Fitting an antibody Fv to the loops of a bacterial cupin

An isoleucine stands out on this bacterial cupin domain-containing protein: a greasy side chain in an otherwise polar loop, between a glutamine and a glutamate. The starting antibody covers it with the heavy chain, while the light chain meets a loop near the target's N-terminus. The structures and binding effects here all come from computation, not experiment.

Target: MEKRNIFVHNIIESKEEVFEKIISDKNFFVERIISSGQRSAEGFWYNQEQSEWVIVLQGNAKIEFEDDVILELNVGDYVLIPPHKKHRVIETSQIEKTIWLAIHYFTDK

Starting Fv: VH: QVQLQQSGPDVVRPGVSVKISCKGSGYTFTDYLIHWVKQSHAKSLEWIGVISVDSGETKYNQKFKGKAAITVDKSSSTAYLELARLTSEDSAIYYCASGEDRDTLDYWGQGTSVTVSS VL: DIVLTQSPATLSVTPGDSVSLSCRASQTIGNVLHWYQQKSHESPRLLIKYASTRVSGIPSRFSGSGSGTDFTLSINSVETEDFGMYFCQQYLLSPLTFGAGTKLELK

Modelled complex:
Amino acid sequence: MEKRNIFVHNIIESKEEVFEKIISDKNFFVERIISSGQRSAEGFWYNQEQSEWVIVLQGNAKIEFEDDVILELNVGDYVLIPPHKKHRVIETSQIEKTIWLAIHYFTDK
Amino acid sequence: QVQLQQSGPDVVRPGVSVKISCKGSGYTFTDYLIHWVKQSHAKSLEWIGVISVDSGETKYNQKFKGKAAITVDKSSSTAYLELARLTSEDSAIYYCASGEDRDTLDYWGQGTSVTVSS
Amino acid sequence: DIVLTQSPATLSVTPGDSVSLSCRASQTIGNVLHWYQQKSHESPRLLIKYASTRVSGIPSRFSGSGSGTDFTLSINSVETEDFGMYFCQQYLLSPLTFGAGTKLELK
């Protein structure tokens, strides 16, 4: 067993968000996401089969949903995104890296 | 060449405020950050906070909340540090610094000396 | 707050000596550790970023190493222009913090 720290990374600046799977299993996976001021490309929407529970651990972000709903997330804020709910990241902190923890799971079991 | 030019030294009485300017030049205006750092008596450097010139987003060292206010004038590429209710403990050299990355201080201004005397 | 502990506080050397300066973090910070030089009456100057990456224009006698909690700045064959203060810095986590510095001085 080796202790890890979710805040420790070797990411200098990146043009795209960096995804690291922490846990991967048959019916779920957990990943860390690091944003360096990125936002989703214009016209891009995530549309995924799994549920996603995501929390902001550092930084801040805005998530836009297809209904023109915008959620502002600060440290400690989380949201559960249902399957096939289109969403995209329209803003992340410009002054620090935004670190997310996401749990993806399938509910058809 | 990135250059950060700070306003000149201030000698002030206790209880007043002072506002220090930091004008950047020689680099792309968008997406750069300005940090403010305090150095008292050639000792340890203390981070005050950071501002994004583009968005105006700020983050402060908790130690300086209520003491320091960081603002920016995007049109002039100038950041400001305002120090309120000055005491002798606020006497120091104050630096602005610009980072190419979010966590480095790549370019530094020349420093602004603030002396609080009764 | 992440505490950065620098040792030694003072390092007295003769030009031509090779030296190592230590910075230890109170918790792991990966490679997010940067080194600065400050000469008397001057602003700090970034030397090494991300533990080991020398900034453009910095002489090759400066090098950095380490990861996690233990970091080293090495100066191979110290020159008279190298005397001054050396600071380490992190901003993996807020607040951004500096070490207290190591003074490199003429013996």
């Amino acid at each position: 067993m080796e202790k890890r720290n979710i805040f420790v990374h070797n990411i200098i600046e990146s043009k795209e968000e960096v995804f690291e799977k922490i846990i991967s299993d048959k019916n779920f996976f957990v990943e860390r996401i690091i944003s360096s001021g990125q936002r989703s490309a214009e016209g891009f929407w995530y549309n995924q089969e799994q549920s996603e529970w995501v929390i902001v651990l550092q930084g801040n972000a805005k998530i836009e949903f297809e209904d023109d709903v915008i959620l502002e997330l600060n440290v400690g804020d989380y949201v559960l995104i249902p399957p096939h709910k289109k969403h995209r990241v329209i803003e992340t902190s410009q002054i620090e890296k935004t670190i997310w923890l996401a749990i993806h799971y399938f509910t058809d079991k | 060449q990135v250059q950060l030019q700070q306003s000149g030294p201030d000698v002030v009485r206790p209880g007043v405020s002072v506002k220090i300017s930091c004008k950047g030049s020689g680099y792309t205006f968008t997406d750069y950050l300005i940090h403010w750092v305090k150095q008292s008596h050639a000792k340890s450097l203390e981070w005050i906070g950071v501002i994004s010139v583009d968005s105006g987003e700020t983050k402060y060292n908790q130690k300086f909340k209520g003491k320091a206010a960081i603002t920016v004038d995007k049109s002039s590429s100038t950041a400001y540090l305002e120090l309120a209710r000055l005491t002798s403990e606020d006497s120091a050299i104050y630096y602005c610094a610009s980072g190419e990355d979010r966590d480095t201080l790549d370019y530094w201004g020349q420093g602004t000396s603030v002396t609080v005397s009764s | 707050d992440i505490v950065l502990t620098q040792s030694p506080a003072t390092l007295s050397v003769t030009p031509g000596d090779s030296v190592s300066l230590s910075c230890r973090a109170s918790q792991t910070i990966g490679n997010v550790l940067h080194w600065y030089q400050q000469k008397s009456h001057e602003s700090p100057r970034l030397l090494i970023k991300y533990a080991s990456t020398r900034v453009s224009g910095i002489p090759s006698r400066f090098s950095g190493s380490g990861s996690g909690t233990d970091f080293t700045l090495s100066i191979n064959s110290v020159e008279t222009e190298d005397f001054g203060m050396y600071f380490c810095q992190q901003y993996l986590l807020s607040p951004l913090t500096f070490g207290a510095g190591t003074k490199l001085e003429l013996k």

That isoleucine is Ile95. Target residues have no prefix; binder residues take H: or L: and are numbered sequentially along each chain.

The first variant combines H:p.Asp31His and H:p.Leu33Tyr. H:Asp31 grazes Gln94, and H:Leu33 rests on Ile95. Compared with the starting design, our running best, it shows a large predicted loss of affinity. The histidine finds no steady partner, the tyrosine only skims the target, and H:Lys59 slips off Ile95. Poorer cover of Ile95 may be responsible.

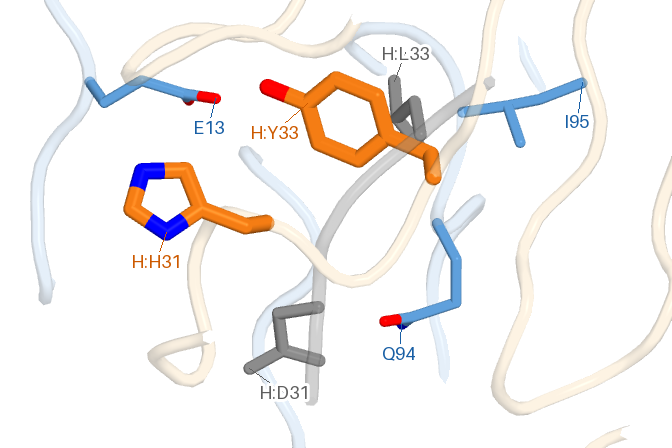
H:p.Leu33Tyr and H:p.Asp31His near Glu13, Gln94 and Ile95, with old side chains gray, new ones orange and target residues blue. In every panel, a dashed line is a polar contact in that particular model; only those that persist from model to model count as bonds in the text.

Next come L:p.Gly30Pro, L:p.Tyr50Phe and L:p.Leu92Arg. The glycine brushes Val8 and Asn10, the tyrosine lies against Ile12, and the leucine covers Phe7, Val8 and His9. What they do, basically, is sharply reduce predicted binding. No reliable complex emerges, so contacts cannot assign blame, though arginine seems ill suited to that largely hydrophobic patch.

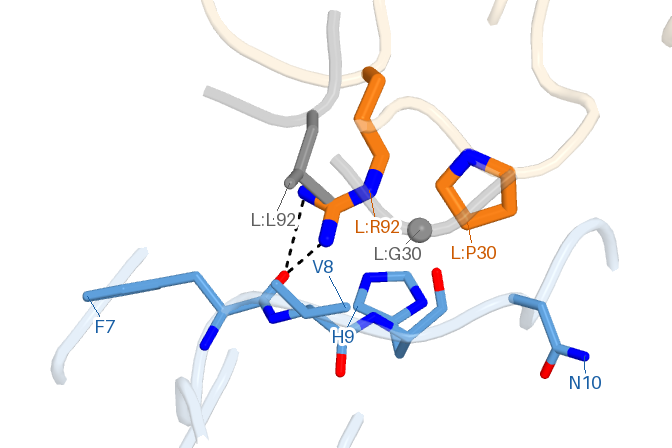
L:p.Leu92Arg and L:p.Gly30Pro with Phe7, Val8, His9 and Asn10.

H:p.Ser52Thr and H:p.Ser55Gly replace serines at the edge of Gln94, the former also near Ile95. We'd expect binding to be weaker than the running best's. The threonine packs against both residues, but the glycine loses touch, and H:Arg102 gives up its backbone hydrogen bond to Glu13. Those losses may outweigh the packing.

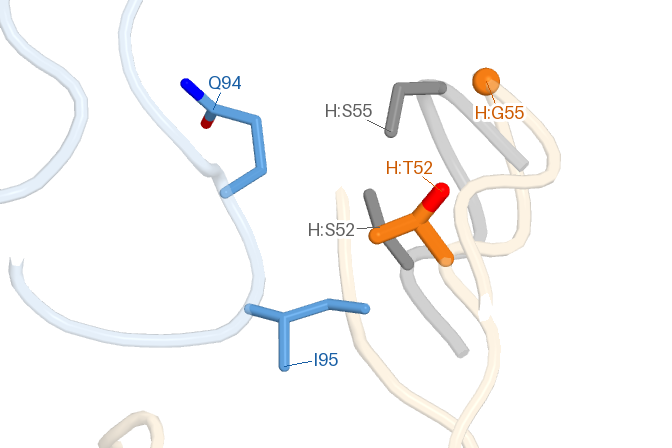
H:p.Ser52Thr and H:p.Ser55Gly beside Gln94 and Ile95.

H:p.Glu57Asn and H:p.Arg102Lys alter well-connected residues. H:Glu57 hydrogen-bonds to Asn60, Ser93 and the Gln94 backbone; H:Arg102 pairs with Glu13 and bonds to the Ser36 and Gln94 backbones. The predicted effect on binding is strongly negative. The model cannot place this variant with confidence, perhaps because neither replacement reproduces the original hydrogen-bonding geometry.

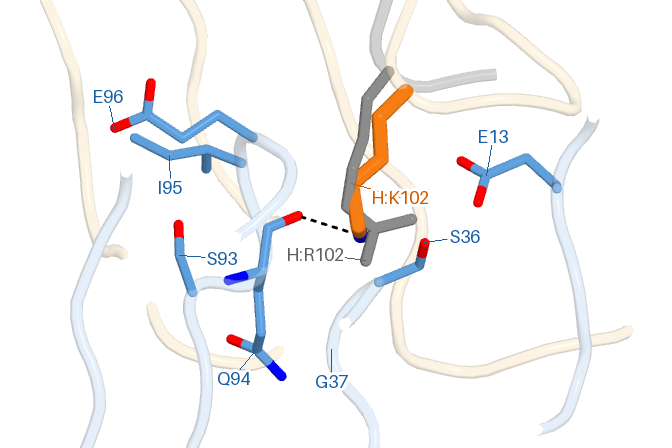
H:p.Arg102Lys with Glu13, Ser36, Gln94 and Glu96.

With H:p.Ser55Lys and L:p.Val32Leu, the old residues make only glancing contact, with Gln94 and His9 respectively. The computed binding call is essentially no change. The lysine pairs with Glu91, and its neighbors gain hydrogen bonds to Gln94, but the leucine stays peripheral and L:Leu92 leaves Phe7. The added contacts apparently buy little, and neither mutation is kept.

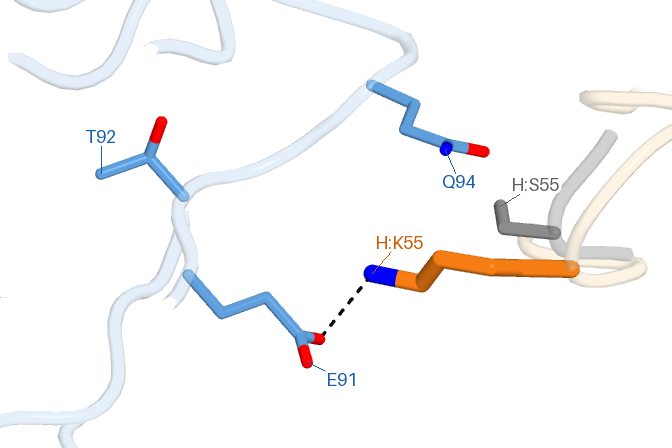
H:p.Ser55Lys with Glu91, Thr92 and Gln94.

L:p.Val32Ile and L:p.Tyr50Val change the valine beside His9 and the tyrosine on Ile12. Set against the running best, predicted binding is judged better, and both carry forward. The isoleucine packs against Asn10, the valine still meets Ile12, and H:Asp103 now reaches Ile12 and pairs with Lys97. Removing the ring may let CDR-H3 settle differently, although H:Arg102 loses its Glu13 salt bridge and L:Leu92 its Phe7 contact.

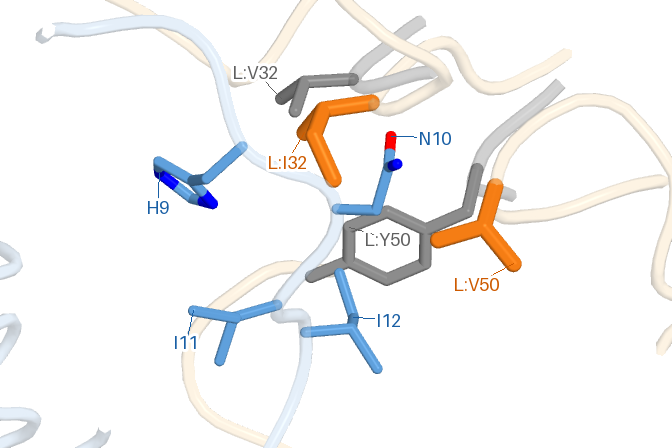
L:p.Val32Ile and L:p.Tyr50Val along His9, Asn10, Ile11 and Ile12.

H:p.Lys59Leu replaces a lysine that lies on Ile95 and pairs with Glu96, while L:p.Ile32Thr replaces the isoleucine on Asn10. Compared with the running best, this binder shows a large predicted loss of affinity. The leucine keeps only Ile95, the threonine hardly reaches His9, and L:Asn31 loses its backbone hydrogen bond to Asn10. Both loops seem less firmly held.

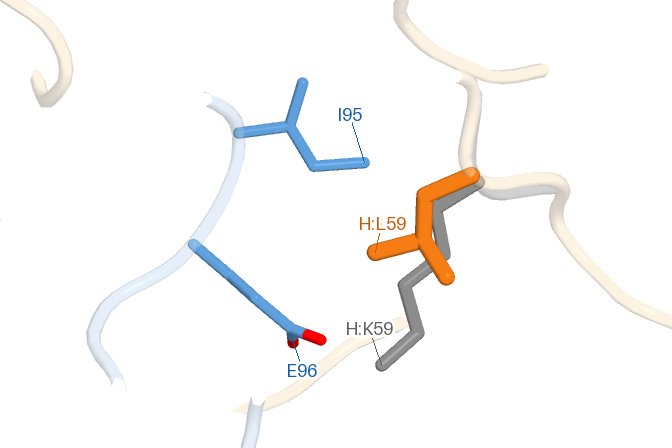
H:p.Lys59Leu beside Ile95 and Glu96.

L:p.Gly30Asp and L:p.Leu93Val affect the glycine skirting Val8 through Asn10 and the leucine on Phe7. Their predicted effect, basically, is to cut binding severely. No trustworthy pose results; the aspartate might crowd the loop, or valine might be too short for Phe7.

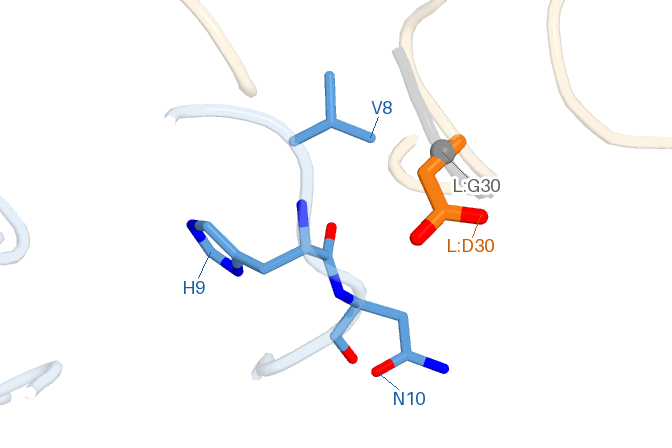
L:p.Gly30Asp with Val8, His9 and Asn10.

H:p.Glu57Arg, L:p.Ile29Tyr and L:p.Leu92Phe arrive together. The glutamate bonds to Asn60, Ser93 and Gln94, the isoleucine brushes Val8, and the leucine covers Val8 and His9. We'd expect binding to be much weaker than the running best's. The placement is again uncertain. Replacing a hydrogen-bond acceptor with a positively charged donor at H:57 is a plausible, unisolated cause.

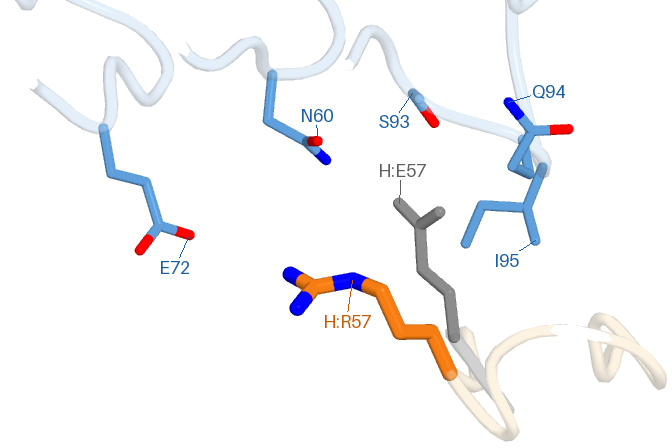
H:p.Glu57Arg with Asn60, Ser93, Gln94 and Ile95.

Now consider H:p.Arg102Met and L:p.Val50Thr. The arginine by this point retains only its bond to the Gln94 backbone, and the valine sits on Ile12. The predicted effect on binding is positive, and both are adopted. Methionine nestles against Ser36 and the stretch from Gln94 to Lys97, while the threonine eases off Ile12. A flexible, uncharged chain probably fills this niche better than an arginine without a salt bridge.

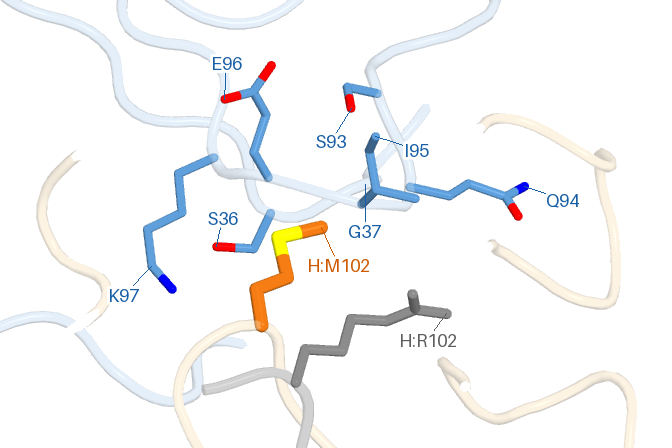
H:p.Arg102Met with Ser36, Gln94, Ile95, Glu96 and Lys97.

H:p.Asp103Arg changes the aspartate that touches Ile12 and pairs with Lys97; L:p.Asn31Gly changes the asparagine against Asn10. The computed binding call is a loss. Arginine puts positive charge beside Lys97, probably trading attraction for repulsion. Glycine keeps the backbone hydrogen bond to Asn10 but loses the packing.

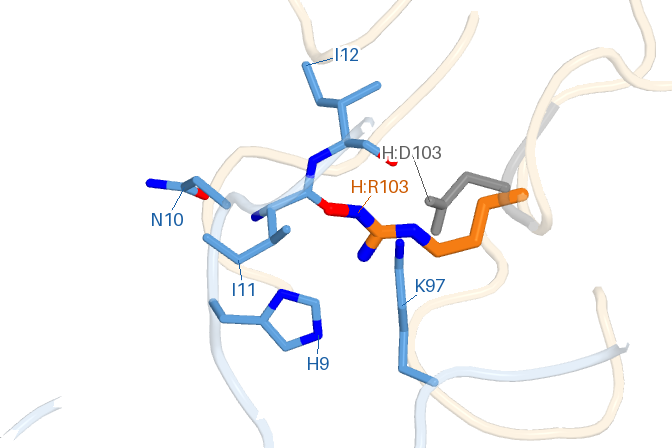
H:p.Asp103Arg with Ile12 and Lys97.

H:p.Leu33Arg, L:p.Ile32Phe and L:p.Leu92Phe enlarge the residues on Ile95, on Asn10, and on Val8 and His9, respectively. Predicted binding is judged about equivalent, so the running best stands. The arginine packs on Ile95 and bonds to the Gln94 backbone, and the rings cover Phe7 through His9. Losing the L:Asn31 bond to Asn10, along with some heavy-chain packing, may offset these gains.

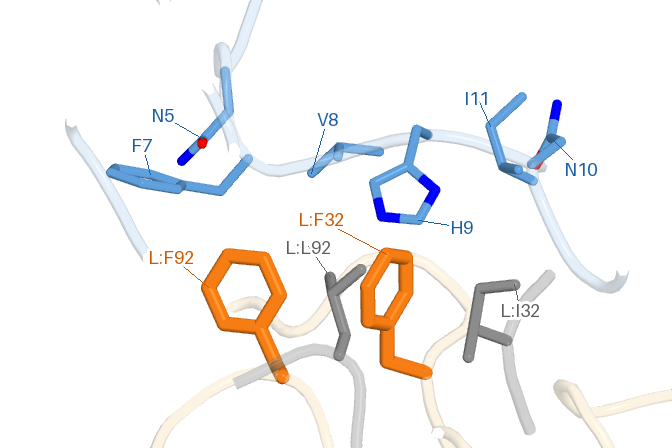
L:p.Leu92Phe and L:p.Ile32Phe with Phe7, Val8, His9 and Asn10.

H:p.Leu33Phe again replaces the leucine on Ile95, this time with L:p.Lys49Gly at a framework position lacking steady target contact. Relative to the running best, the binder shows a predicted loss of affinity. The glycine makes no steady contact either, and phenylalanine, like tyrosine earlier, only grazes Ile95. A rigid ring seems to fit less well here than leucine or flexible arginine.

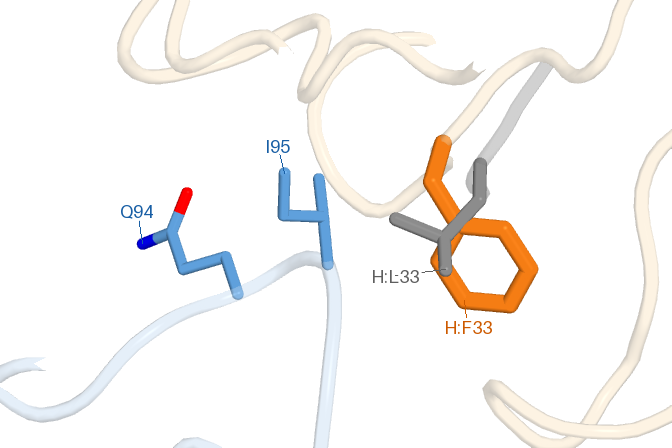
H:p.Leu33Phe beside Gln94 and Ile95.

H:p.Ser55Glu and H:p.Met102His replace the serine bordering Gln94 and the methionine between Ser36 and the Ile95 loop. What they do in the model is reduce binding. The glutamate engages Arg39 and Gln94 but approaches the like-charged Glu91, and the histidine holds only Gln94. Losing methionine's broad packing is a likely cost.

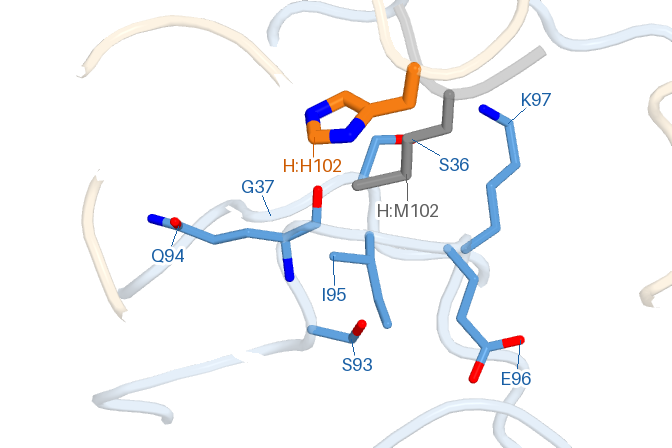
H:p.Met102His with Ser36, Gln94, Ile95, Glu96 and Lys97.

H:p.Asp103Glu comes with L:p.Thr28Gly and L:p.Pro95Thr. The aspartate meets Ile12 and Lys97, the threonine brushes Val8, and the proline has no steady partner. We'd expect binding to be stronger than the running best's, and all three are kept. The mutated positions' contacts are unchanged, but L:Tyr91 now hydrogen-bonds to the Ile95 backbone and L:Ser94 to Glu96, which H:Lys59 releases. Removing the proline may let CDR-L3 adjust, though no variant tests that alone.

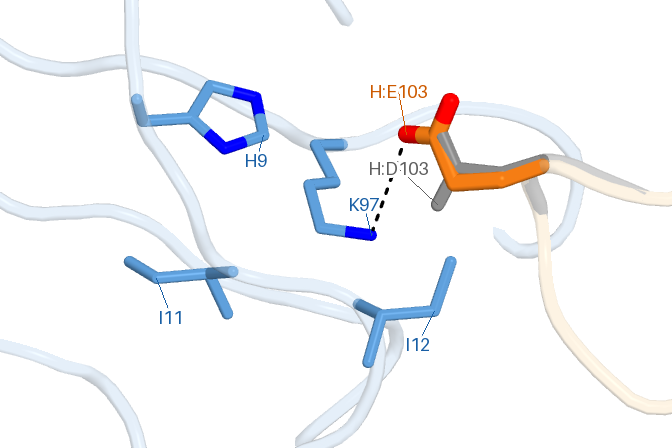
H:p.Asp103Glu with Ile12 and Lys97.

H:p.Ser52Trp and L:p.Tyr91Phe alter the serine near Gln94 and Ile95 and the tyrosine bonded to the Ile95 backbone. The predicted effect on binding is strongly negative, and no dependable pose is found. Tryptophan may be too bulky, and phenylalanine lacks the hydrogen-bonding hydroxyl.

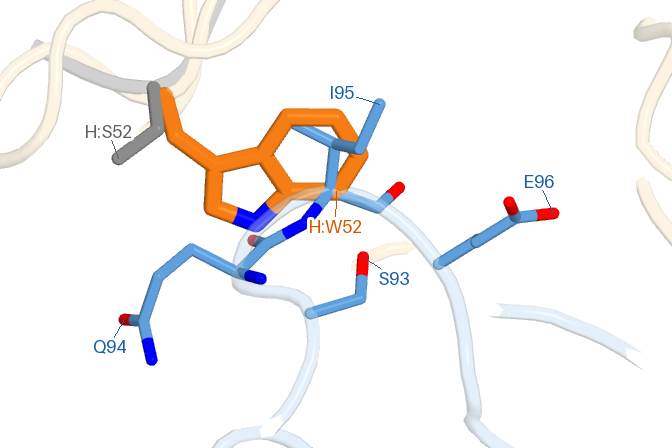
H:p.Ser52Trp, overlaid on the running best's pose, with Ser93, Gln94, Ile95 and Glu96.

The overall best carries H:p.Arg102Met, H:p.Asp103Glu, L:p.Thr28Gly, L:p.Val32Ile, L:p.Tyr50Thr and L:p.Pro95Thr. Its interface is confidently modelled, and its predicted binding is far better than the starting design's.

Final Fv: VH: QVQLQQSGPDVVRPGVSVKISCKGSGYTFTDYLIHWVKQSHAKSLEWIGVISVDSGETKYNQKFKGKAAITVDKSSSTAYLELARLTSEDSAIYYCASGEDMETLDYWGQGTSVTVSS VL: DIVLTQSPATLSVTPGDSVSLSCRASQGIGNILHWYQQKSHESPRLLIKTASTRVSGIPSRFSGSGSGTDFTLSINSVETEDFGMYFCQQYLLSTLTFGAGTKLELK

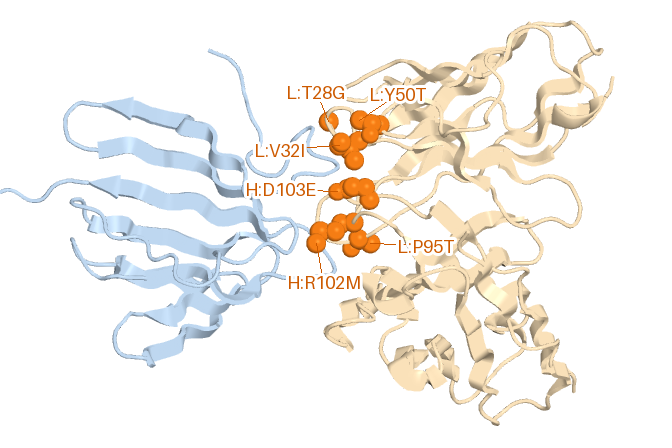
The whole final complex, with the target pale blue, the binder pale orange and side chains that differ from the start as orange spheres.

Bearing in mind that no mutation is tested alone, the predictions favor surrounding Ile95 with the aliphatic chains of H:Leu33, H:Val50, H:Lys59 and H:Met102. Its polar surroundings suit hydrogen-bonding partners: H:Glu57 for Asn60, Ser93 and the Gln94 backbone, L:Tyr91 for the Ile95 backbone, and L:Ser94 for Glu96. Lys97 favors an acid at H:103. Along the N-terminal loop, they favor hydrophobic residues at L:92 and L:93 over Val8 and Phe7, L:Asn31 and L:Ile32 against Asn10, and a compact residue at L:50. They argue against rings at H:33, H:52 or H:102, positive charge at H:103, and replacing H:Glu57 or L:Gly30.